# Shaping a minibinder against a family 2 glycosyltransferase

The target is a glycosyltransferase family 2 protein from Enterobacterales: MIKYSVIIPGLNIEKHEPNLSGFVKKILALRNDIEFILVDDGSTDDTYKKYSELNIFNIYRQSNHGVSHARNKGMSLAKGKYILFLDADDSYDISIFEHLDNELDNEAELLIFNYSITNIVFDNPTIKKYYNNQEILSLFFSRKIKIHICSICFNSSFLKNNGVYFPEGYSFGEDIYFIIKSISFATKEITYIPNKLFHYHLENSNTVKTTINENKIKVLELYTSLYNEKILKDNNQYFSYFLQRTLIYLIKLSFKNGISNKNVIDALKLQKRLLNEPLKIKTPISFKMAKFVINNFNTLIFHLLRLKITHR

The starting binder is a 70-residue miniprotein with three helices: MSKKEKEFEKRLDEIEAIAKELAAEDEIDEELIEELKKKMLELVKDFPDLADRAKKLGIAIVMKYFMKDF

The predicted pose of the binder on its target:
């Protein structure tokens, strides 16, 4: 019986093979109740060949349809009671499954564990071990807790029974959408363990995530659709704050790219109304200031987004 | 550096000082924001041959002091 399915989406990940396969081989030497599902999303390098030859993955190849499609395919193939997602350029502690075994009970729907980012020191605040879904959502929306898609253990039947899937066709925020949806459906307490069992390797990341396009801005429409979900009945103000922070980040990202694209600028202008929503919850002064500055410098800011920005 | 360029840089320093003061306050100072906005617009008006540079540097200041945490 398979207890854990680890889903690994991949696109042009041949260079990560030694570290990833090293981890997988160590786990498979210790236990036989874990499967590793690699979904090759149409790699153009030697990814498929290198990983297929190892015979340690359940490997599936698809034409390029993006990470959401690859993860959804991995979920459809998964036989484990629990599901984990692992990006090929990142890592888990070898002890992760021992920690999960000790903390998961038969009724568990979700378990959240902590993680590290290379060269970035952060700690989640002092938090409880057990949360209801509304508590986690308010902490997440208010940015008081950091949660990564690779730092959650999901019950497989819980995801299936609630119809929770990654939204396809989005290049930004699809993982956060999946996290929000999953937590919102939880009916049992969510276990949090402070162990940093997942390691995000920033140095392995390509710079694609610093690029802005129309597709990234579509995430705001995706998130806004969540207002029709039960999660917002208790968290409307925190969710509005989360949306407004997301828009401010996308505006910042547009400044960093410096590339004028009329469609990007028009999409941002359309979404700017989100900043007009009043918030009655406490927010940091830096957020209030950014919001006020954007609203007061609107014409200048969007004019400058059409120009490449040079350093002072 | 020309006399004109020195004056331009002096005006930018004044703008940055206002932005720094705003970012350090506990509450939004609407009068100080209007002063910042006015000085940025006047810089573009007063140095029309440097207008594109003034716009670029003005937004870099906004990013530095108001969008760092995002």
């Amino acid at each position: 019986m398979i207890k854990y399915s680890v889903i690994i989406p991949g696109l042009n990940i041949e260079k990560h093979e030694p570290n990833l396969s090293g981890f997988v081989k160590k786990i498979l030497a210790l236990r036989n109740d874990i499967e590793f599902i690699l979904v090759d999303d149409g790699s153009t390098d030697d990814t498929y060949k290198k990983y297929s030859e190892l015979n340690i993955f359940n490997i599936y190849r698809q034409s390029n349809h993006g990470v959401s499609h690859a993860r959804n395919k991995g979920m459809s193939l998964a036989k484990g009671k629990y599901i984990l997602f692992l990006d090929a350029d990142d890592s888990y502690d070898i002890s992760i499954f021992e920690h999960l075994d000790n903390e998961l009970d038969n009724e568990a729907e979700l378990l959240i564990f902590n993680y590290s980012i290379t060269n970035i020191v952060f700690d989640n605040p002092t938090i409880k071990k057990y949360y209801n879904n509304q508590e986690i959502l308010s902490l997440f929306f208010s940015r008081k807790i950091k949660i990564h898609i690779c730092s959650i253990c999901f019950n497989s039947s819980f995801l299936k029974n609630n119809g929770v899937y990654f939204p396809e066709g989005y290049s930004f925020g699809e993982d956060i959408y999946f996290i929000i949806k999953s937590i919102s459906f939880a009916t049992k307490e969510i276990t949090y363990i402070p162990n940093k069992l997942f390691h995000y390797h920033l140095e392995n990341s390509n710079t694609v995530k610093t690029t802005i396009n129309e597709n990234k801005i579509k995430v705001l429409e995706l998130y806004t659709s969540l207002y029709n979900e039960k999660i917002l009945k208790d968290n409307n103000q925190y969710f509005s704050y989360f949306l407004q922070r997301t828009l401010i980040y996308l505006i910042k990202l547009s400044f960093k790219n410096g590339i004028s694209n009329k469609n990007v600028i028009d999409a941002l202008k359309l979404q700017k109304r989100l900043l007009n929503e009043p918030l009655k919850i406490k927010t940091p002064i830096s957020f209030k200031m950014a919001k006020f500055v954007i609203n007061n410098f609107n014409t200048l800011i969007f004019h400058l987004l059409r120009l490449k920005i040079t350093h002072r | 550096m020309s006399k004109k360029e020195k004056e331009f840089e002096k005006r930018l320093d004044e703008i940055e000082a206002i932005a720094k003061e705003l970012a350090a306050e506990d509450e939004i100072d609407e009068e100080l924001i209007e002063e910042l906005k006015k000085k940025m617009l006047e810089l573009v008006k007063d140095f029309p041959d440097l207008a594109d540079r003034a716009k670029k540097l003005g937004i870099a200041i906004v990013m530095k002091y108001f969008m760092k945490d995002f």

The site is a helical, largely hydrophobic surface running from Arg245 to the target's C terminus. Every residue named here with a number up to 70 is the binder's, and higher numbers are the target's. The binder's second helix lies against Phe292 and Phe297, its third crosses Phe255, Val293 and Leu304, and its C-terminal tail reaches Arg245, Lys252 and Ser286.

All structures and outcomes here are computed predictions, not experimental measurements. Each design is built on the best one so far, the incumbent, and compared with it.

## The tail and the first loop

With Asp52→Arg + Phe70→Leu included, the binder is predicted to fall far short of the starting design. Phe70 ends the tail, its ring lying among the target's Arg245, Ile248, Ser286, Phe287 and Ala290, while Asp52 in the third helix only grazes Leu307. The variant cannot be placed reliably, so its contacts are unknown. Leucine may fill the ring's space poorly, but the charge reversal could also matter.

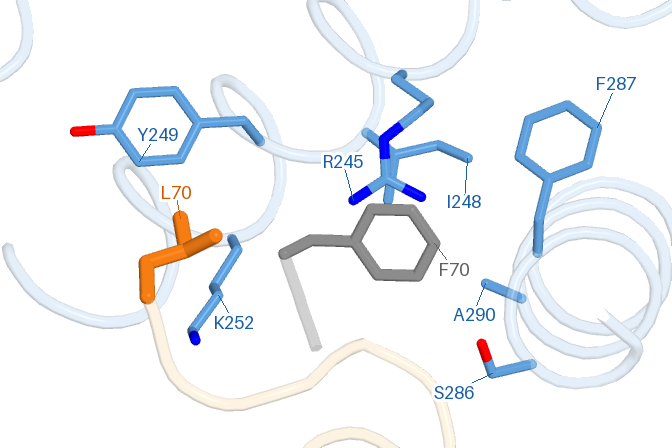
Phe70→Leu overlaid on the earlier pose, with the old side chain gray, the new one orange, and target residues, including Arg245, Ile248 and Phe287, blue. Dashes in these pictures mark polar contacts in a single prediction; only those that persist from model to model count as bonds in the text.

For the binder carrying Asp26→Leu + Ile28→Leu + Asp69→Thr, predicted association is strongly disfavored relative to the incumbent. In the first loop, Asp26 skims the target's Ile285 and Ile28 rests on Lys288 and Phe292. In the tail, Asp69 hydrogen-bonds to Ser286 and, through its backbone, to Arg245. No dependable pose emerges, so the damage could lie in either region.

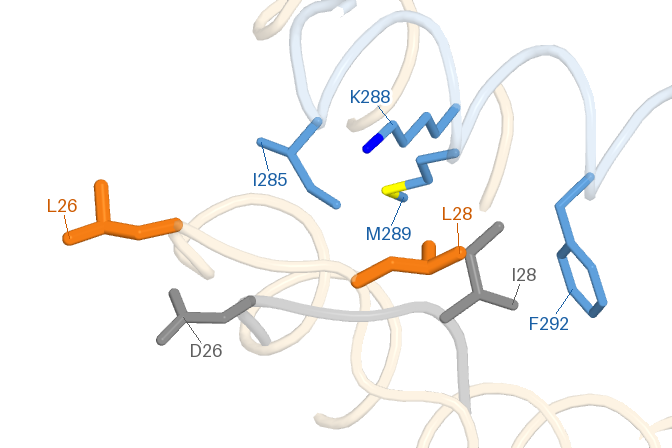
Asp26→Leu and Ile28→Leu beside target Ile285, Lys288, Met289 and Phe292.

According to the prediction, Leu12→Pro + Lys55→Ala + Phe70→Leu makes the binder worse at holding the target. Its placement is uncertain, and each replacement is suspect. Leu12 hardly reaches the target's Arg312, but proline could disrupt the first helix. Alanine cannot reproduce Lys55's hydrogen bond to His303 or its reach across Leu300 and Leu304, and the tail again loses its terminal ring.

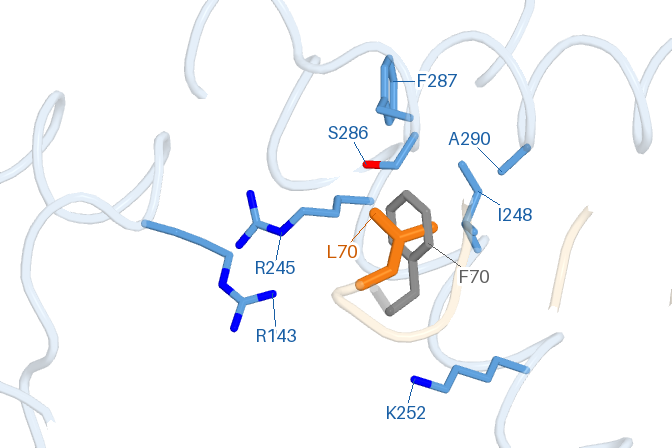
Phe70→Leu with target Arg245, Ile248, Ser286, Phe287 and Ala290.

From what the model says, Asp69→Ser alone likely diminishes binding. The backbone that bonds to the target's Arg245 is chemically unchanged, which points to the side chain. Aspartate's carboxylate may hold Ser286, and so position the tail, better than a short hydroxyl can, although there is no trustworthy pose to confirm this. The starting design remains the incumbent.

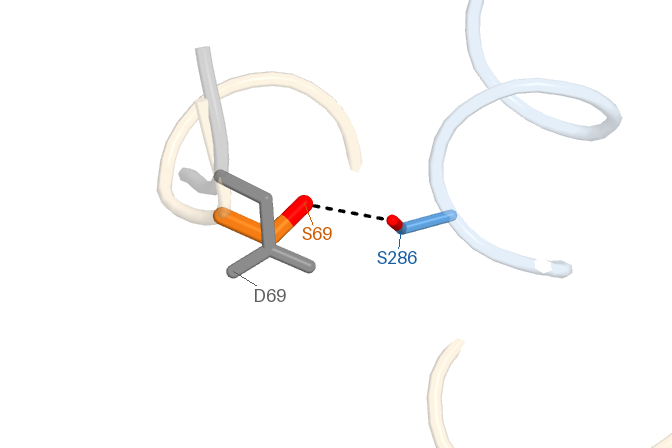
Asp69→Ser next to target Ser286.

## The hydrophobic patch around Lys252

With Ile33→Met + Val62→Ile + Met67→Phe in place, the binder is expected to outbind the incumbent. Met33 keeps isoleucine's contact with the target's Phe292 and extends to Val293 and Phe297, while Ile62 sits more loosely against Val293 than valine does. Phe67 retains methionine's contacts with Lys252 and Ile294, including the backbone hydrogen bond to Lys252, and trades Phe255 for Ile248 and Val293. Nearby, Lys252 gains packing from the binder's Met63 and loses its bond to the Lys68 backbone. Broader hydrophobic coverage plausibly explains the gain, and all three replacements carry forward.

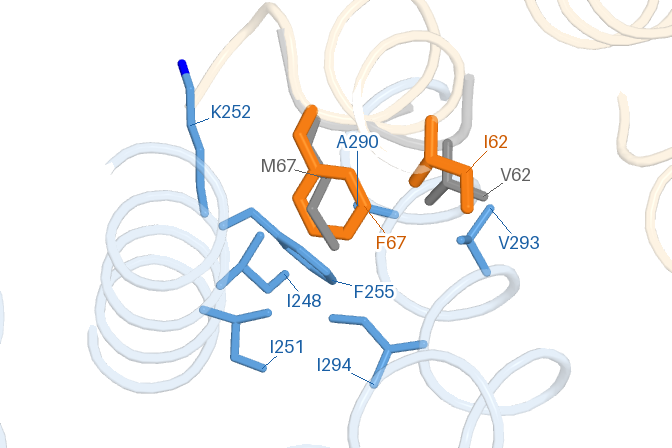
Met67→Phe and Val62→Ile among target Ile248, Lys252, Phe255, Val293 and Ile294.

For the design with Leu41→Phe + Phe67→Tyr, modelled association is much less favorable than the incumbent's. Leu41 in the second helix normally meets the target's Leu300, and Phe67 sits among mostly nonpolar groups. The variant has no reliable placement. A bulky ring at 41 might crowd the interface, and tyrosine's hydroxyl might be costly to bury.

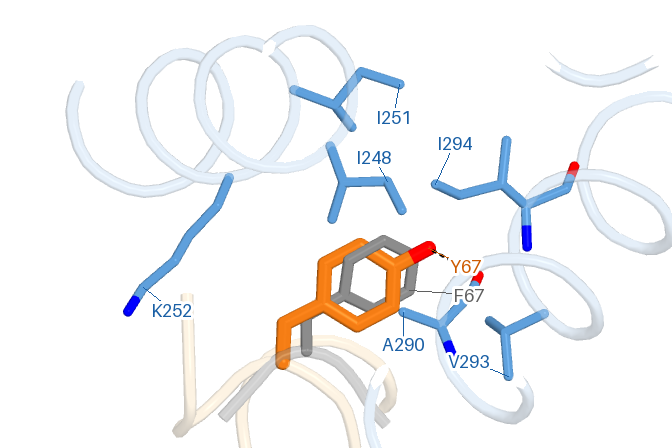
Phe67→Tyr with target Ile248, Ile251, Lys252 and Ile294.

The prediction is that Lys68→Asn + Phe70→Leu leaves the binder far worse at holding the target. In the incumbent, Lys68 only brushes the target's Lys252, whereas Phe70 occupies its niche by Ile248 and Phe287 and makes a backbone hydrogen bond to Lys252. The new contacts cannot be assigned. Every design containing Leu70 has lost ground, which suggests the ring matters, though that replacement is never tested alone.

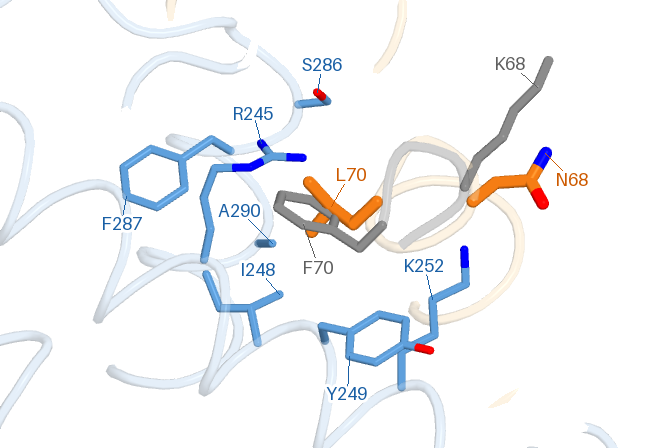
Lys68→Asn and Phe70→Leu near target Arg245, Ile248, Lys252 and Phe287.

## The flank around Met289 and Phe292

Glu25→Met, by the model's account, likely enhances binding. Glutamate in this first-loop position just reaches the target's Ile285; methionine does the same and also brushes Met289. Such light contacts explain little, though removing a charge beside nonpolar side chains may help. Met25 joins the incumbent.

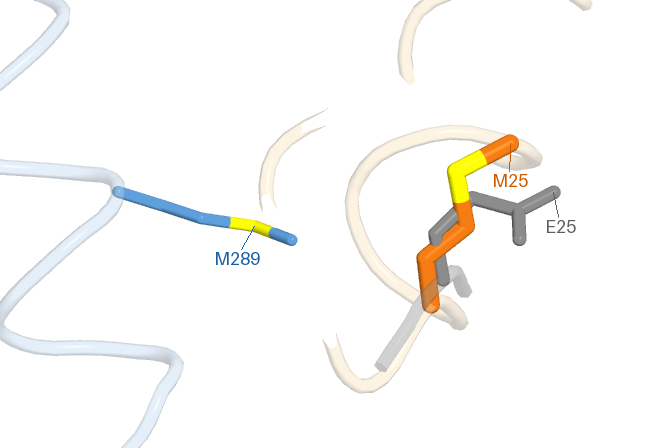
Glu25→Met beside target Met289.

With Leu22→Ile + Lys56→Glu added, the binder is predicted to bind more tightly than the incumbent. Leu22 in the first helix is at the limit of contact with the target's Met289, and the β-branched isoleucine settles against it. Position 56 stays at the fringe of Lys308, but glutamate offers an opposite charge where lysine offers a like one. Packing, electrostatics or both could be responsible, and both replacements are kept.

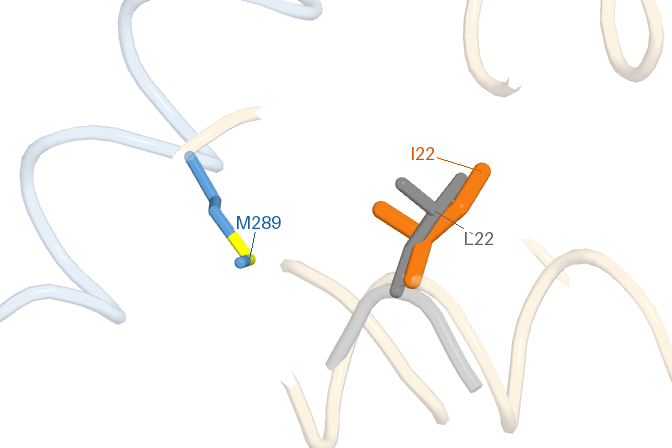
Leu22→Ile beside target Met289.

For the binder carrying Glu34→Met + Gly58→Leu, computed association is favored over the incumbent. Neither original residue has a persistent target contact. Met34 merely skims Phe292 and Asn296, and Leu58 still has none. The gains appear elsewhere, with the binder's Met40 against Phe297, Leu41 against Leu300 and Phe67 against Ile251. The effect may therefore be indirect, perhaps because replacing glycine steadies the third helix. This design becomes the incumbent.

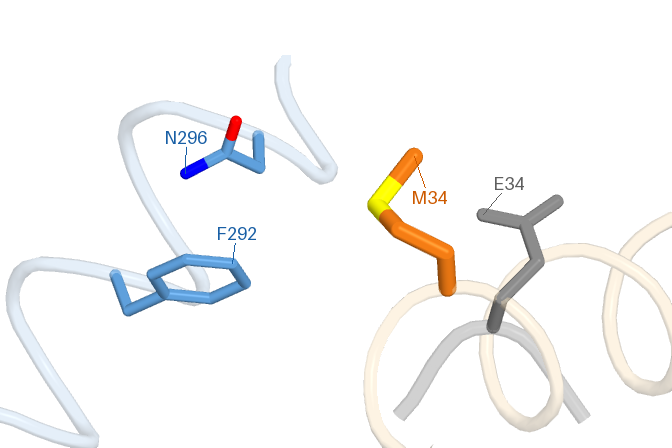
Glu34→Met near target Phe292 and Asn296.

## Where the third helix meets the tail

According to the prediction, Ile62→Val + Phe67→Met weakens the binder's hold on the target. Both replacements restore starting residues. Ile62 by now rests on the target's Ile301, which valine scarcely reaches. Met67 preserves the backbone bond to Lys252 and packing with Lys252, Phe255 and Ile294, but gives up Ile248, Ile251 and Ala290. The binder's Lys55 also loses His303, although Met34 gains packing with Asn296. The smaller side chains appear to underfill this surface.

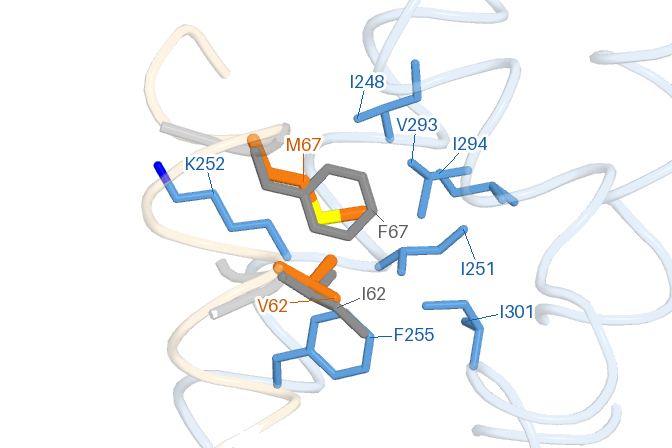
Ile62→Val and Phe67→Met among target Ile248, Ile251, Phe255, Ile294 and Ile301.

From what the model says, Phe67→Leu + Asp69→Phe likely reduces binding. Leu67 holds on to the target's Lys252 and Phe255 but misses Ile248, Ile251, Ala290 and Ile294. Phe69 keeps the backbone bond to Arg245 and lies against Ser286 without hydrogen-bonding to it. Elsewhere, the binder's Ile62 leaves Ile301 and Met34 settles on Asn296. Lost packing and the lost polar contact may both contribute.

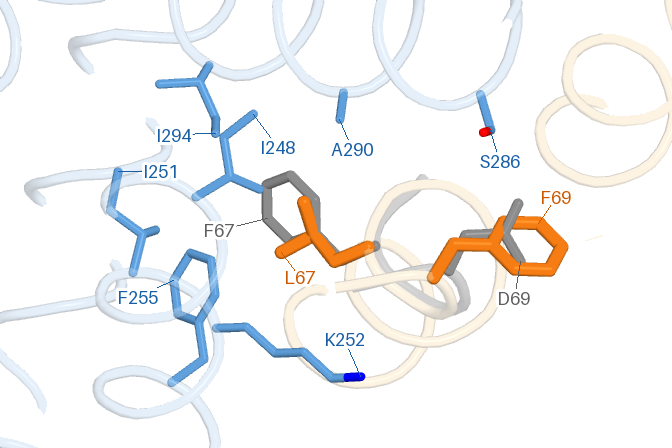
Phe67→Leu and Asp69→Phe with target Ile248, Lys252, Phe255, Ser286 and Ile294.

With Lys37→His + Phe67→Tyr included, the binder is expected to underperform the incumbent by a wide margin. His37 stays on the target's Phe297 and adds Leu300, but forfeits lysine's hydrogen bond to the Asn296 backbone. Tyr67 keeps phenylalanine's contacts except Ile251. The second helix also loosens, as Met33 leaves Met289 and Met40 leaves Phe297. Both tyrosine designs fare badly, consistent with a hydroxyl being unwelcome here, but neither isolates it.

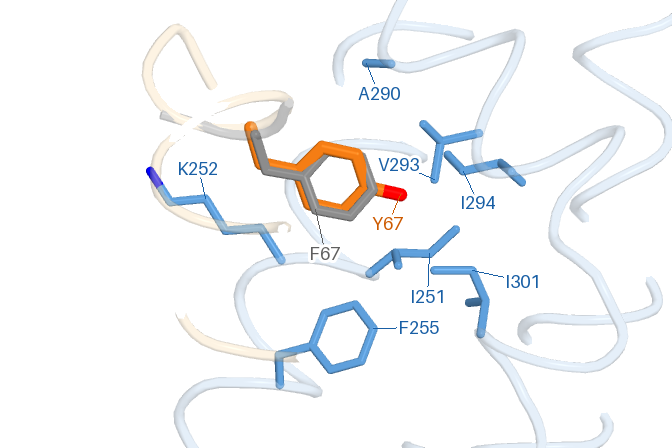
Phe67→Tyr among target Ile251, Lys252, Phe255, Ala290 and Ile294.

## The patches by Lys288 and His303

For the design with Ile28→Leu + Leu41→Ile, predicted association is on par with the incumbent. Leu28 retains the target's Met289 and Phe292 while dropping Lys288, and Ile41 no longer holds Leu300 or any other target residue. Those lost contacts seem dispensable in this setting. Neither replacement is carried forward.

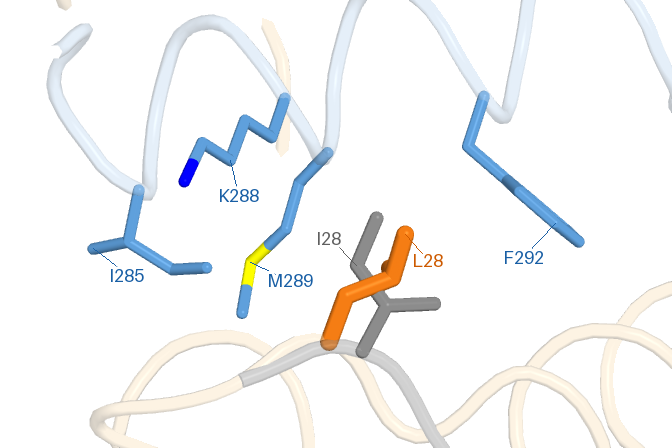
Ile28→Leu beside target Ile285, Lys288, Met289 and Phe292.

According to the prediction, Lys55→Met makes the binder no better or worse at holding the target. Methionine lies against Leu304 and Leu307 as lysine does, but loses both the packing and the hydrogen bond with the target's His303. A long nonpolar chain seems able to do the job without that bond. The incumbent keeps Lys55.

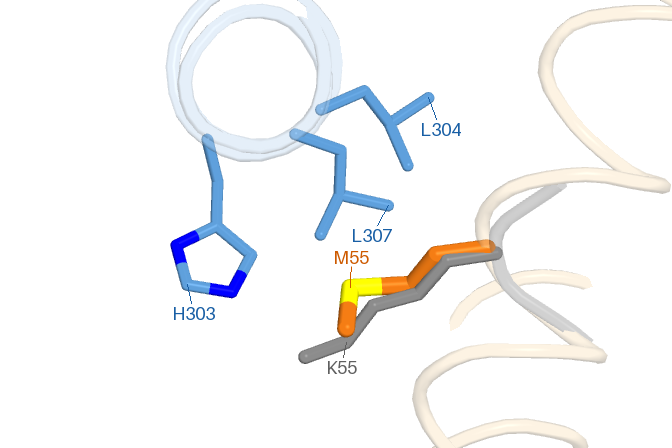
Lys55→Met next to target His303, Leu304 and Leu307.

## The whole interface

The best design carries Leu22→Ile + Glu25→Met + Ile33→Met + Glu34→Met + Lys56→Glu + Gly58→Leu + Val62→Ile + Met67→Phe. It is predicted to bind far better than the starting design, and its interface is modelled with confidence.

Its sequence is: MSKKEKEFEKRLDEIEAIAKEIAAMDEIDEELMMELKKKMLELVKDFPDLADRAKELLIAIIMKYFFKDF

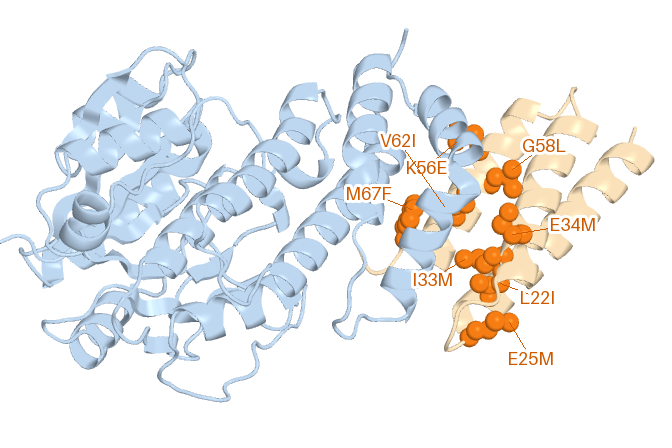
The final complex, with the target pale blue, the binder pale orange, and side chains that differ from the start as orange spheres.

The predictions favor a tail that presents aromatic rings to the target: Phe67 against Ile248, Ile251, Lys252, Phe255 and Ile294, and Phe70 by Arg245 and Phe287. Both preferences are inferred from combined replacements. Between the rings, aspartate is favored at 69, where it hydrogen-bonds to Ser286 and where a lone change to serine is unfavorable.

Elsewhere, the predictions favor broad nonpolar coverage. The binder's Ile22, Ile28, Met33 and Phe66 cover the target's Met289, Phe292 and Val293, with methionine preferred to glutamate at nearby position 25. Leu36, Lys37 and Met40 meet Phe297, with Lys37 also bonding to the Asn296 backbone, while Ile59, Ile62 and Met63 span Phe255, Ile301 and Leu304. Position 55 accepts lysine or methionine, and positions 28 and 41 tolerate a paired exchange of leucine and isoleucine.

The replacements to avoid, on this computed evidence, are mainly in the tail: aliphatic side chains in place of the rings at 67 and 70, a hydroxyl on the ring at 67, and loss of the carboxylate at 69.